# Changing a nanobody against a DUF4878 protein

The target is a DUF4878 domain-containing protein from Prevotellaceae.

Target sequence: MRKLLYFPVLILALACTSAPDAGELAAVAAKGCYDLLIEGKYDDYVAGRYTPDSIPDSYREQLVTNAKMFAGQQQDEHRGIKEVRIVNAKADTARHTAQVFLVFSYGDSTSEEVMVPMVEHRGVWKMK

Starting nanobody, numbered sequentially along its chain: QVQLVETGGGLVQPGGSLRLSCTASGFTFRFYYMNWVRQAPGKGLEWLSSISPAGAFITYADSVKGRFTISRDNAKNTLYLQMNSLQPDDTAVYFCAREDNLYKDISFDYWGQGTQVTVSS

Every structure and every shift in binding described here is a computed prediction, with no measurement behind it.

## 1. Arg30Leu/Asn101Ser

What happens when the binder trades a CDR1 arginine for leucine and a CDR3 asparagine for serine? Arg30Leu/Asn101Ser is predicted to weaken binding. Neither the starting design nor this variant can be placed reliably on the target, so contacts cannot explain the loss or assign it to one change. The starting design remains the running best.

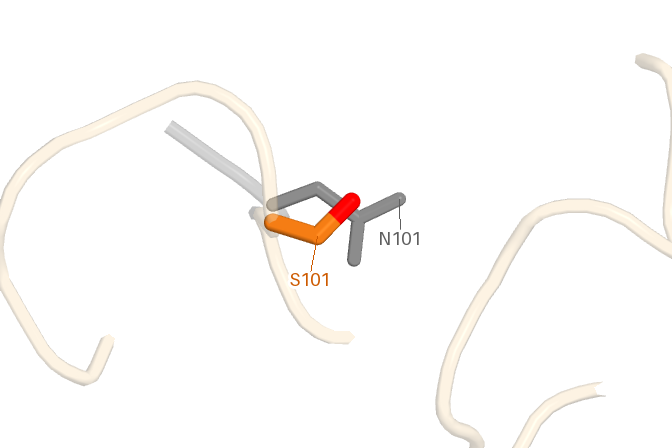
Asn101Ser, with the old binder laid onto the new pose and the old side chain in gray, the new in orange and target residues in blue, though none is near enough to draw here. Each close-up shows one of several predicted models, with close polar atoms joined by dashes; a bond that most other predictions lack is treated as absent in the text.

## 2. Asp105Thr

Does it matter if an aspartate in CDR3 becomes a neutral threonine? Asp105Thr leaves predicted binding about the same. The binder's position is uncertain before and after, so this says little about what the residue would do in a settled interface. The change is not kept.

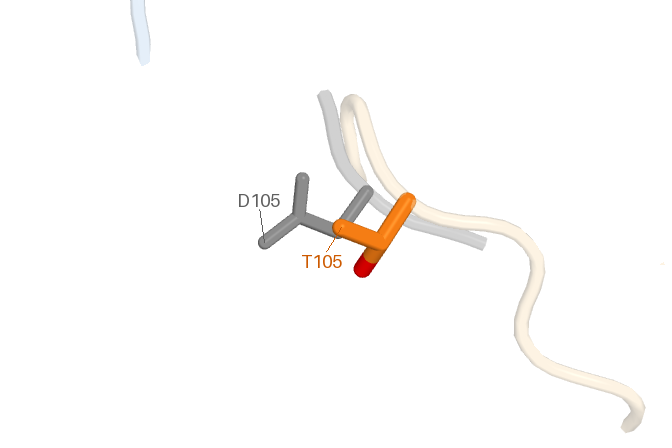
Asp105Thr, with no target residue near enough to draw.

## 3. Tyr33Phe

What follows from removing the hydroxyl of a CDR1 tyrosine? Tyr33Phe is predicted to weaken binding and is set aside. The ring remains, which suggests that the hydroxyl is useful, but neither design has a dependable pose from which to identify a partner for it.

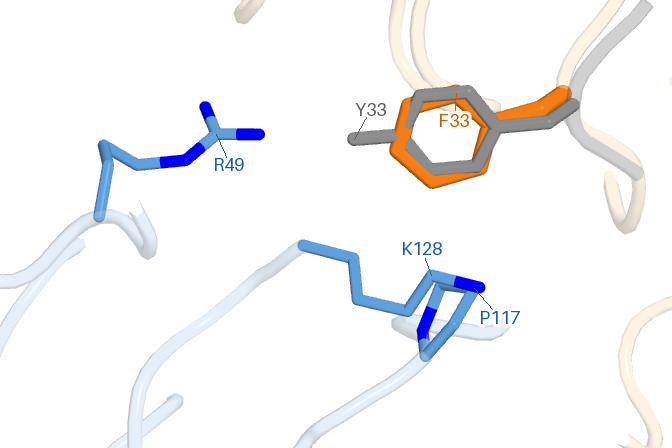
Tyr33Phe beside target Arg49, Pro117 and Lys128.

## 4. Pro53Met

How does CDR2 respond to a flexible methionine in place of proline? The prediction for Pro53Met is weaker binding. Proline restricts the backbone and may help shape this loop, although that is only an inference while the binder's placement stays unresolved. The starting design is still the running best.

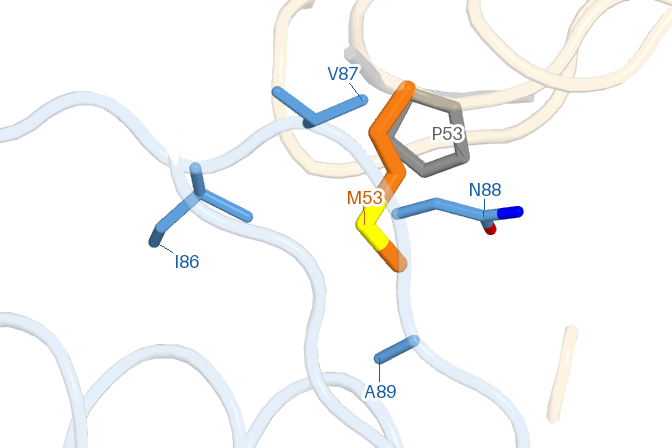
Pro53Met, with the old binder laid onto the new pose, near target Ile86, Val87, Asn88 and Ala89.

## 5. Ala56Tyr/Lys104Ile

What comes of adding a ring to CDR2 while replacing a CDR3 lysine with isoleucine? Ala56Tyr/Lys104Ile is predicted to strengthen binding, and the binder now takes a well-defined position. Its Tyr56 rests against target Tyr34, Leu37, Phe70, Ala71, Gln74 and Ile81, mostly helical residues, and makes a backbone hydrogen bond to target Tyr45. Binder Ile104 meets target Tyr50 and Val119.

Both patches are largely nonpolar. A tyrosine probably fills space that alanine cannot, and isoleucine is easier to bury than a charged lysine, but the two changes arrive together and neither can take the credit alone. Both go forward in the new running best.

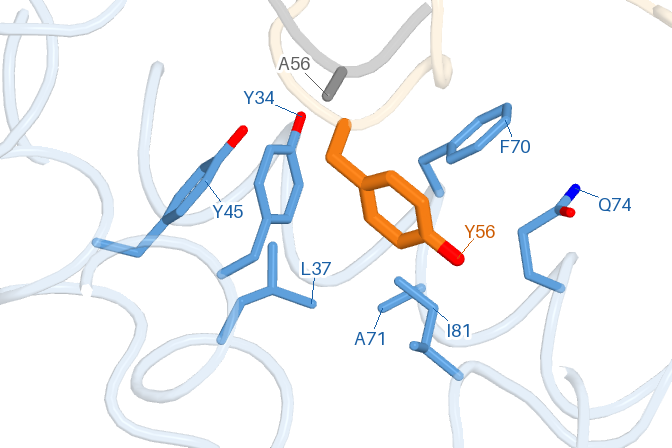
Ala56Tyr among target Tyr34, Leu37, Tyr45, Phe70, Ala71, Gln74 and Ile81.

## 6. Tyr33Trp

How does a larger ring fare at binder position 33? Tyr33Trp is predicted to weaken binding sharply and is dropped. In the running best, Tyr33 lies against target Pro117 and Lys128 and hydrogen-bonds to Arg49 and the backbone of Lys128. With tryptophan, the pose becomes unreliable. The bulkier ring lacks a hydroxyl and probably cannot reproduce that polar fit.

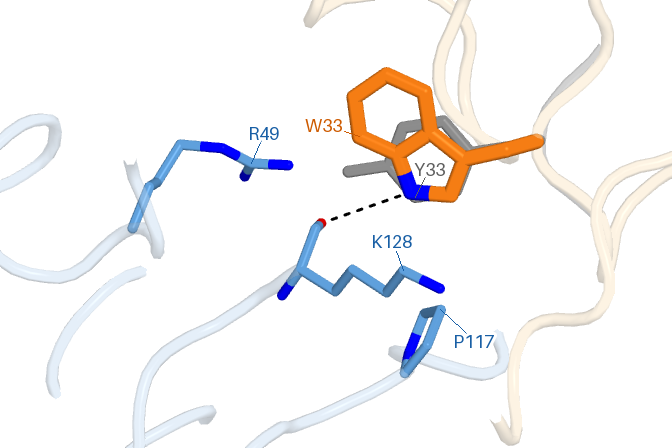
Tyr33Trp with target Arg49, Pro117 and Lys128.

## 7. Ile51Leu

Does moving the branch point of a CDR2 side chain make a difference? Ile51Leu is predicted to weaken binding greatly. Binder Ile51 contacts target Phe70, whereas the leucine variant has no trustworthy placement. Because the two residues match in size and are both nonpolar, shape is the likely issue, either against Phe70 or within the binder. Ile51 stays.

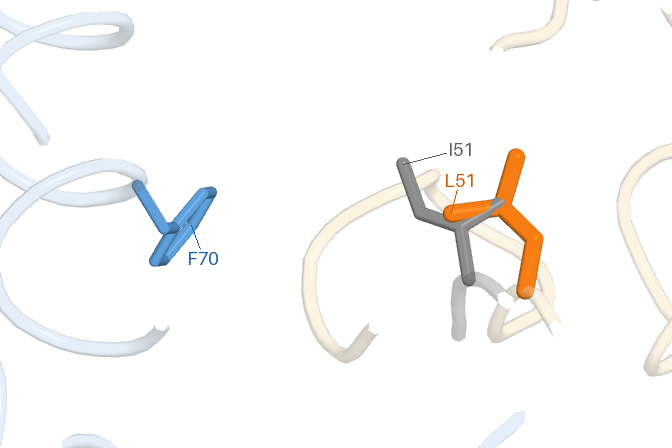
Ile51Leu next to target Phe70.

## 8. Arg30Tyr

What if the CDR1 arginine becomes aromatic? Much weaker binding is predicted for Arg30Tyr. Binder Arg30 lies along target Glu112 and Glu113 and hydrogen-bonds to the backbone of Glu113, while the variant cannot be positioned with confidence. A long, positive side chain plausibly suits this acidic strand better than a neutral ring. The running best keeps its arginine.

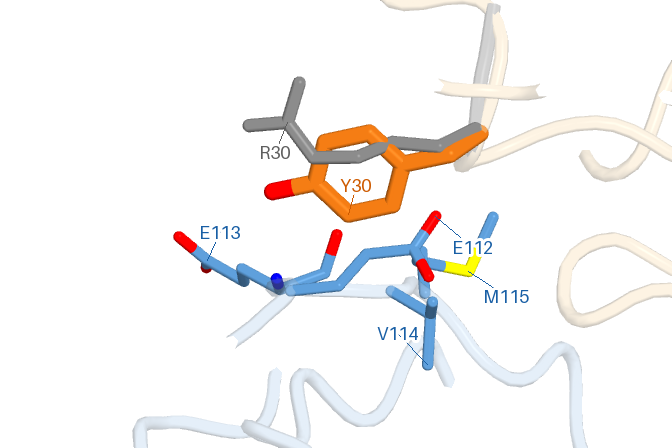
Arg30Tyr, with the variant laid onto the earlier pose, beside target Glu112, Glu113, Val114 and Met115.

## 9. Asn101Met

What does a longer, nonpolar side chain do at position 101 in CDR3? Asn101Met is predicted to weaken binding substantially and is discarded. Binder Asn101 sits against target Met115 and Pro117, neighbours that might seem to suit methionine, yet the variant loses its defined pose. The site may have room only for a compact residue, though the contacts do not settle this.

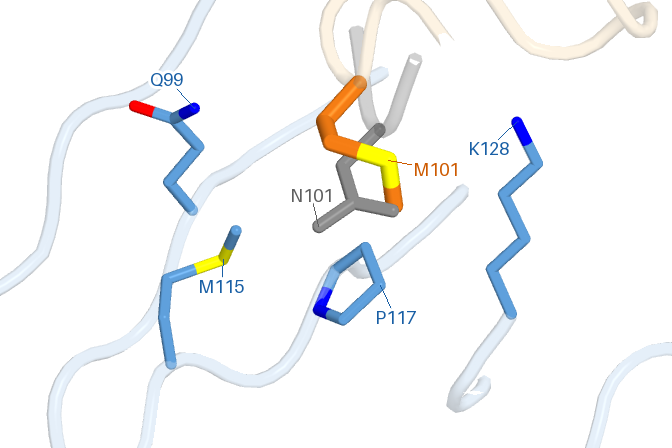
Asn101Met with target Gln99, Met115, Pro117 and Lys128.

## 10. Asp100Glu

What is the effect of lengthening an acidic CDR3 residue by one carbon? Asp100Glu is predicted to strengthen binding. Both side chains only graze target Lys128, so the direct contact does not explain the gain. Next door, binder Asn101 gains a hydrogen bond to target Gln99 and gives up its contact with Pro117, which suggests a useful adjustment of the loop. Glu100 joins Tyr56 and Ile104 in the running best.

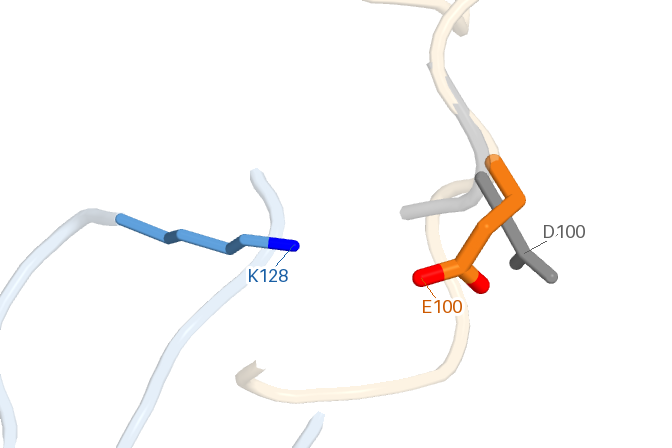
Asp100Glu near target Lys128.

## 11. Gly55Val/Ile104Tyr

How does the binder take extra bulk in both CDR2 and CDR3? Gly55Val/Ile104Tyr is predicted to weaken binding. Val55 presses on target Phe70, which glycine hardly reaches. Where Ile104 contacts target Val119 in the running best, Tyr104 also meets Tyr50, His96 and Thr97 and hydrogen-bonds to His121. Elsewhere, binder Arg30 gains a salt bridge with target Glu113, and binder Phe57 reaches target Tyr45 and Met127.

Against these gains, binder Tyr56 loses its backbone hydrogen bond to target Tyr45 and its contacts with Ala71 and Gln74. Added contacts evidently need not mean a better fit, although neither change can be blamed separately. Both are left behind.

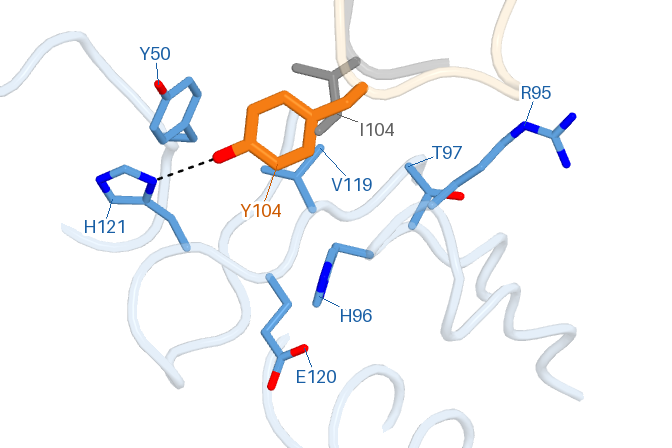
Ile104Tyr with target Tyr50, Arg95, His96, Thr97, Val119, Glu120 and His121.

## 12. Asp105Asn

What happens when the aspartate at binder position 105 becomes its neutral amide? Asp105Asn is predicted to weaken binding markedly and is not adopted. Either residue makes only glancing contact with target Lys128, so the contacts offer little explanation. Attraction to that lysine could matter once the binder is seated, which would also allow for Asp105Thr making no clear difference when there is no settled pose.

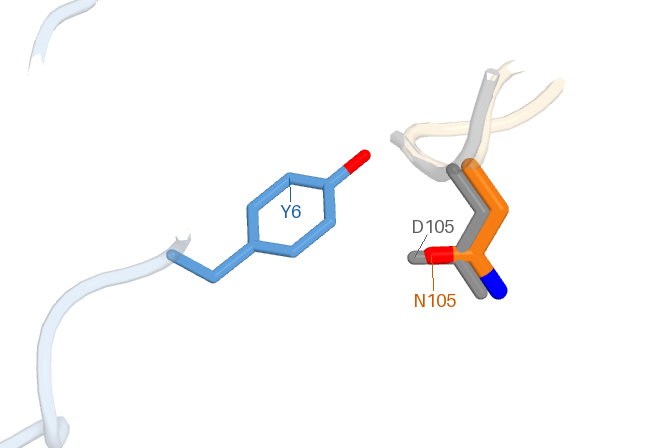
Asp105Asn with target Tyr6.

## 13. Arg30Lys/Glu99Val

What results from swapping one positive residue for another in CDR1 while removing a CDR3 charge? Predicted binding falls steeply with Arg30Lys/Glu99Val, and the pose becomes uncertain. In the running best, Arg30 contacts target Glu113 and hydrogen-bonds to its backbone, while binder Glu99 forms a salt bridge with target Lys128. Valine cannot make that bridge, and lysine may not match arginine's hydrogen bonding. Either could contribute, and neither is kept.

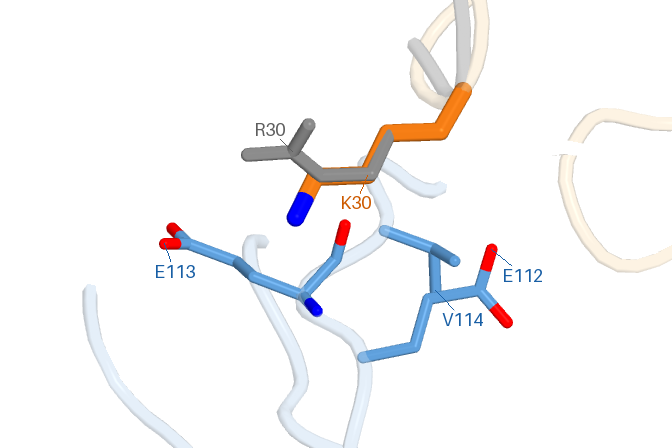
Arg30Lys, with the variant laid onto the earlier pose, beside target Glu112, Glu113 and Val114.

## 14. Tyr33Met

How does a flexible chain compare with the ring at binder position 33? Tyr33Met is predicted to weaken binding. Methionine merely brushes target Lys128, losing tyrosine's contact with Pro117 and its hydrogen bonds to Arg49 and the Lys128 backbone. Taken with the phenylalanine and tryptophan variants, this suggests that the site favors a ring of tyrosine's size with a hydroxyl at its tip. Tyr33 remains.

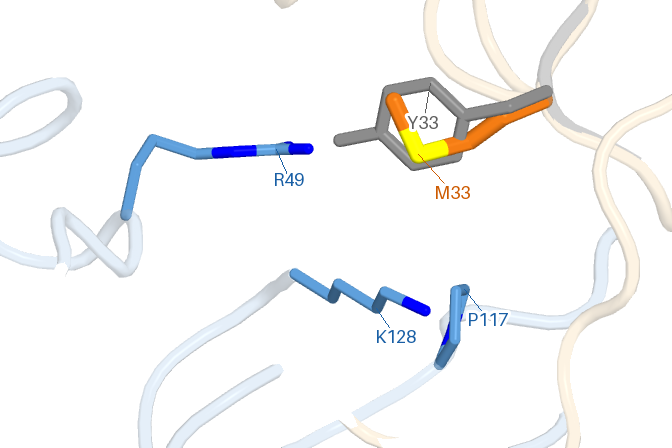
Tyr33Met alongside target Arg49, Pro117 and Lys128.

## 15. Glu100Trp

What does a large aromatic residue do at position 100 in CDR3? Glu100Trp is predicted to weaken binding severely. Glutamate has only marginal contact with target Lys128, yet its replacement leaves the binder without a reliable position. Since aspartate and glutamate both support a defined pose, lost charge or added bulk is a plausible cause. The running best retains Glu100.

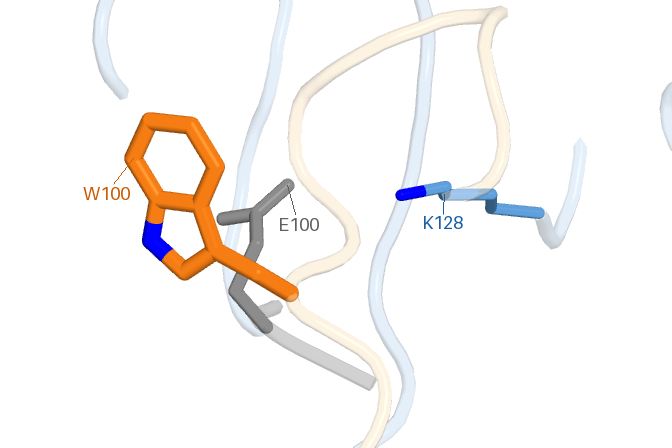
Glu100Trp, with the variant laid onto the earlier pose, near target Lys128.

## 16. Pro53Trp/Phe57Arg

What if CDR2 receives both a tryptophan and an arginine? Pro53Trp/Phe57Arg is predicted to weaken binding by a wide margin, and no dependable pose emerges. In the running best, Pro53 lightly touches target Met115 and Pro117, and binder Phe57 rests on target Arg49 and Leu63. Tryptophan may distort the loop, and arginine would bring a positive charge close to Arg49. These effects cannot be separated, and the pair is rejected.

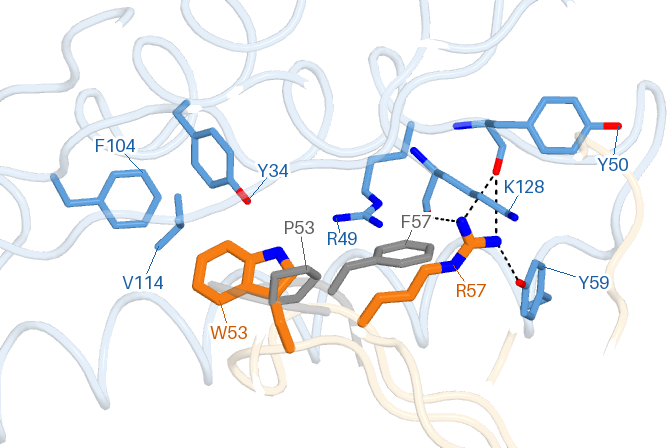
Pro53Trp/Phe57Arg with target Tyr34, Arg49, Tyr50, Tyr59, Phe104, Val114 and Lys128.

## 17. Ala54Val

How does a modest enlargement of a CDR2 alanine play out? Ala54Val is predicted to strengthen binding greatly and enters the running best. Valine touches the same target residues as alanine, Phe104 and Val114, and probably fills this nonpolar spot more snugly.

Nearby contacts shift too. Binder Phe57 gains target Tyr45, Val46 and Met127, while binder Ile58 leaves target Phe70. Binder Tyr56 loses its contact with target Gln74 and its backbone hydrogen bond to Tyr45. Those two losses also occur in variant 11, so they seem unlikely to explain that result alone.

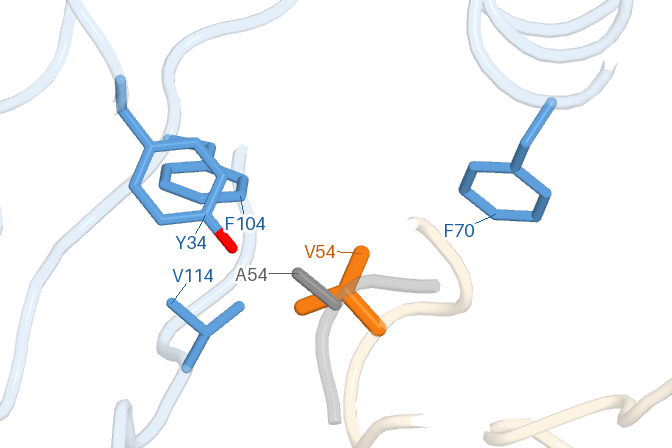
Ala54Val among target Tyr34, Phe70, Phe104 and Val114.

## The final design and what the predictions favor

The best design overall carries Ala54Val/Ala56Tyr/Asp100Glu/Lys104Ile. It has a confidently modelled interface and is predicted to bind far more strongly than the start.

Final sequence: QVQLVETGGGLVQPGGSLRLSCTASGFTFRFYYMNWVRQAPGKGLEWLSSISPVGYFITYADSVKGRFTISRDNAKNTLYLQMNSLQPDDTAVYFCAREENLYIDISFDYWGQGTQVTVSS

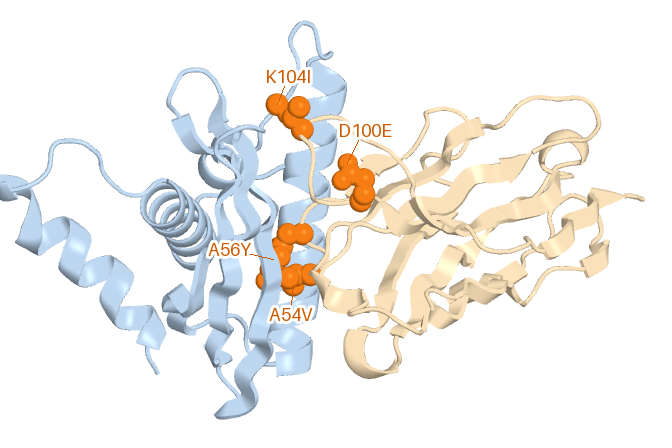
The whole final complex, with the target in pale blue, the binder in pale orange and the side chains that differ from the start as orange spheres.

The predictions favor a closely fitted, largely nonpolar CDR2. This means a small branched residue at 54 against target Phe104 and Val114, a tyrosine at 56 among target Tyr34, Leu37, Tyr45 and Phe70, and a phenylalanine at 57 against target Tyr45, Val46, Arg49 and Met127. Binder residues 58 to 60 extend the interface along target Tyr59, Gln62, Leu63 and Asn66, partly through backbone hydrogen bonds. In CDR1, Phe31 covers target Phe101 and Met115, and in CDR3, Ile104 covers target Tyr50 and Val119.

Around this packing, the favored chemistry is polar. Binder Arg30 pairs with target Glu113, binder Tyr33 hydrogen-bonds to the backbone of target Lys128, and binder residues 101 to 103 make hydrogen bonds to target Gln99, Thr97 and Arg95. Acidic side chains near target Lys128 appear preferred at binder positions 100 and 105, and possibly 99.

The predictions argue against removing those charges, replacing binder Tyr33 or Pro53, altering the branching of Ile51, or placing bulky neutral residues at 30, 100 or 101. They favor added size only in selected nonpolar spots, with the surrounding charged and hydrogen-bonding side chains preserved.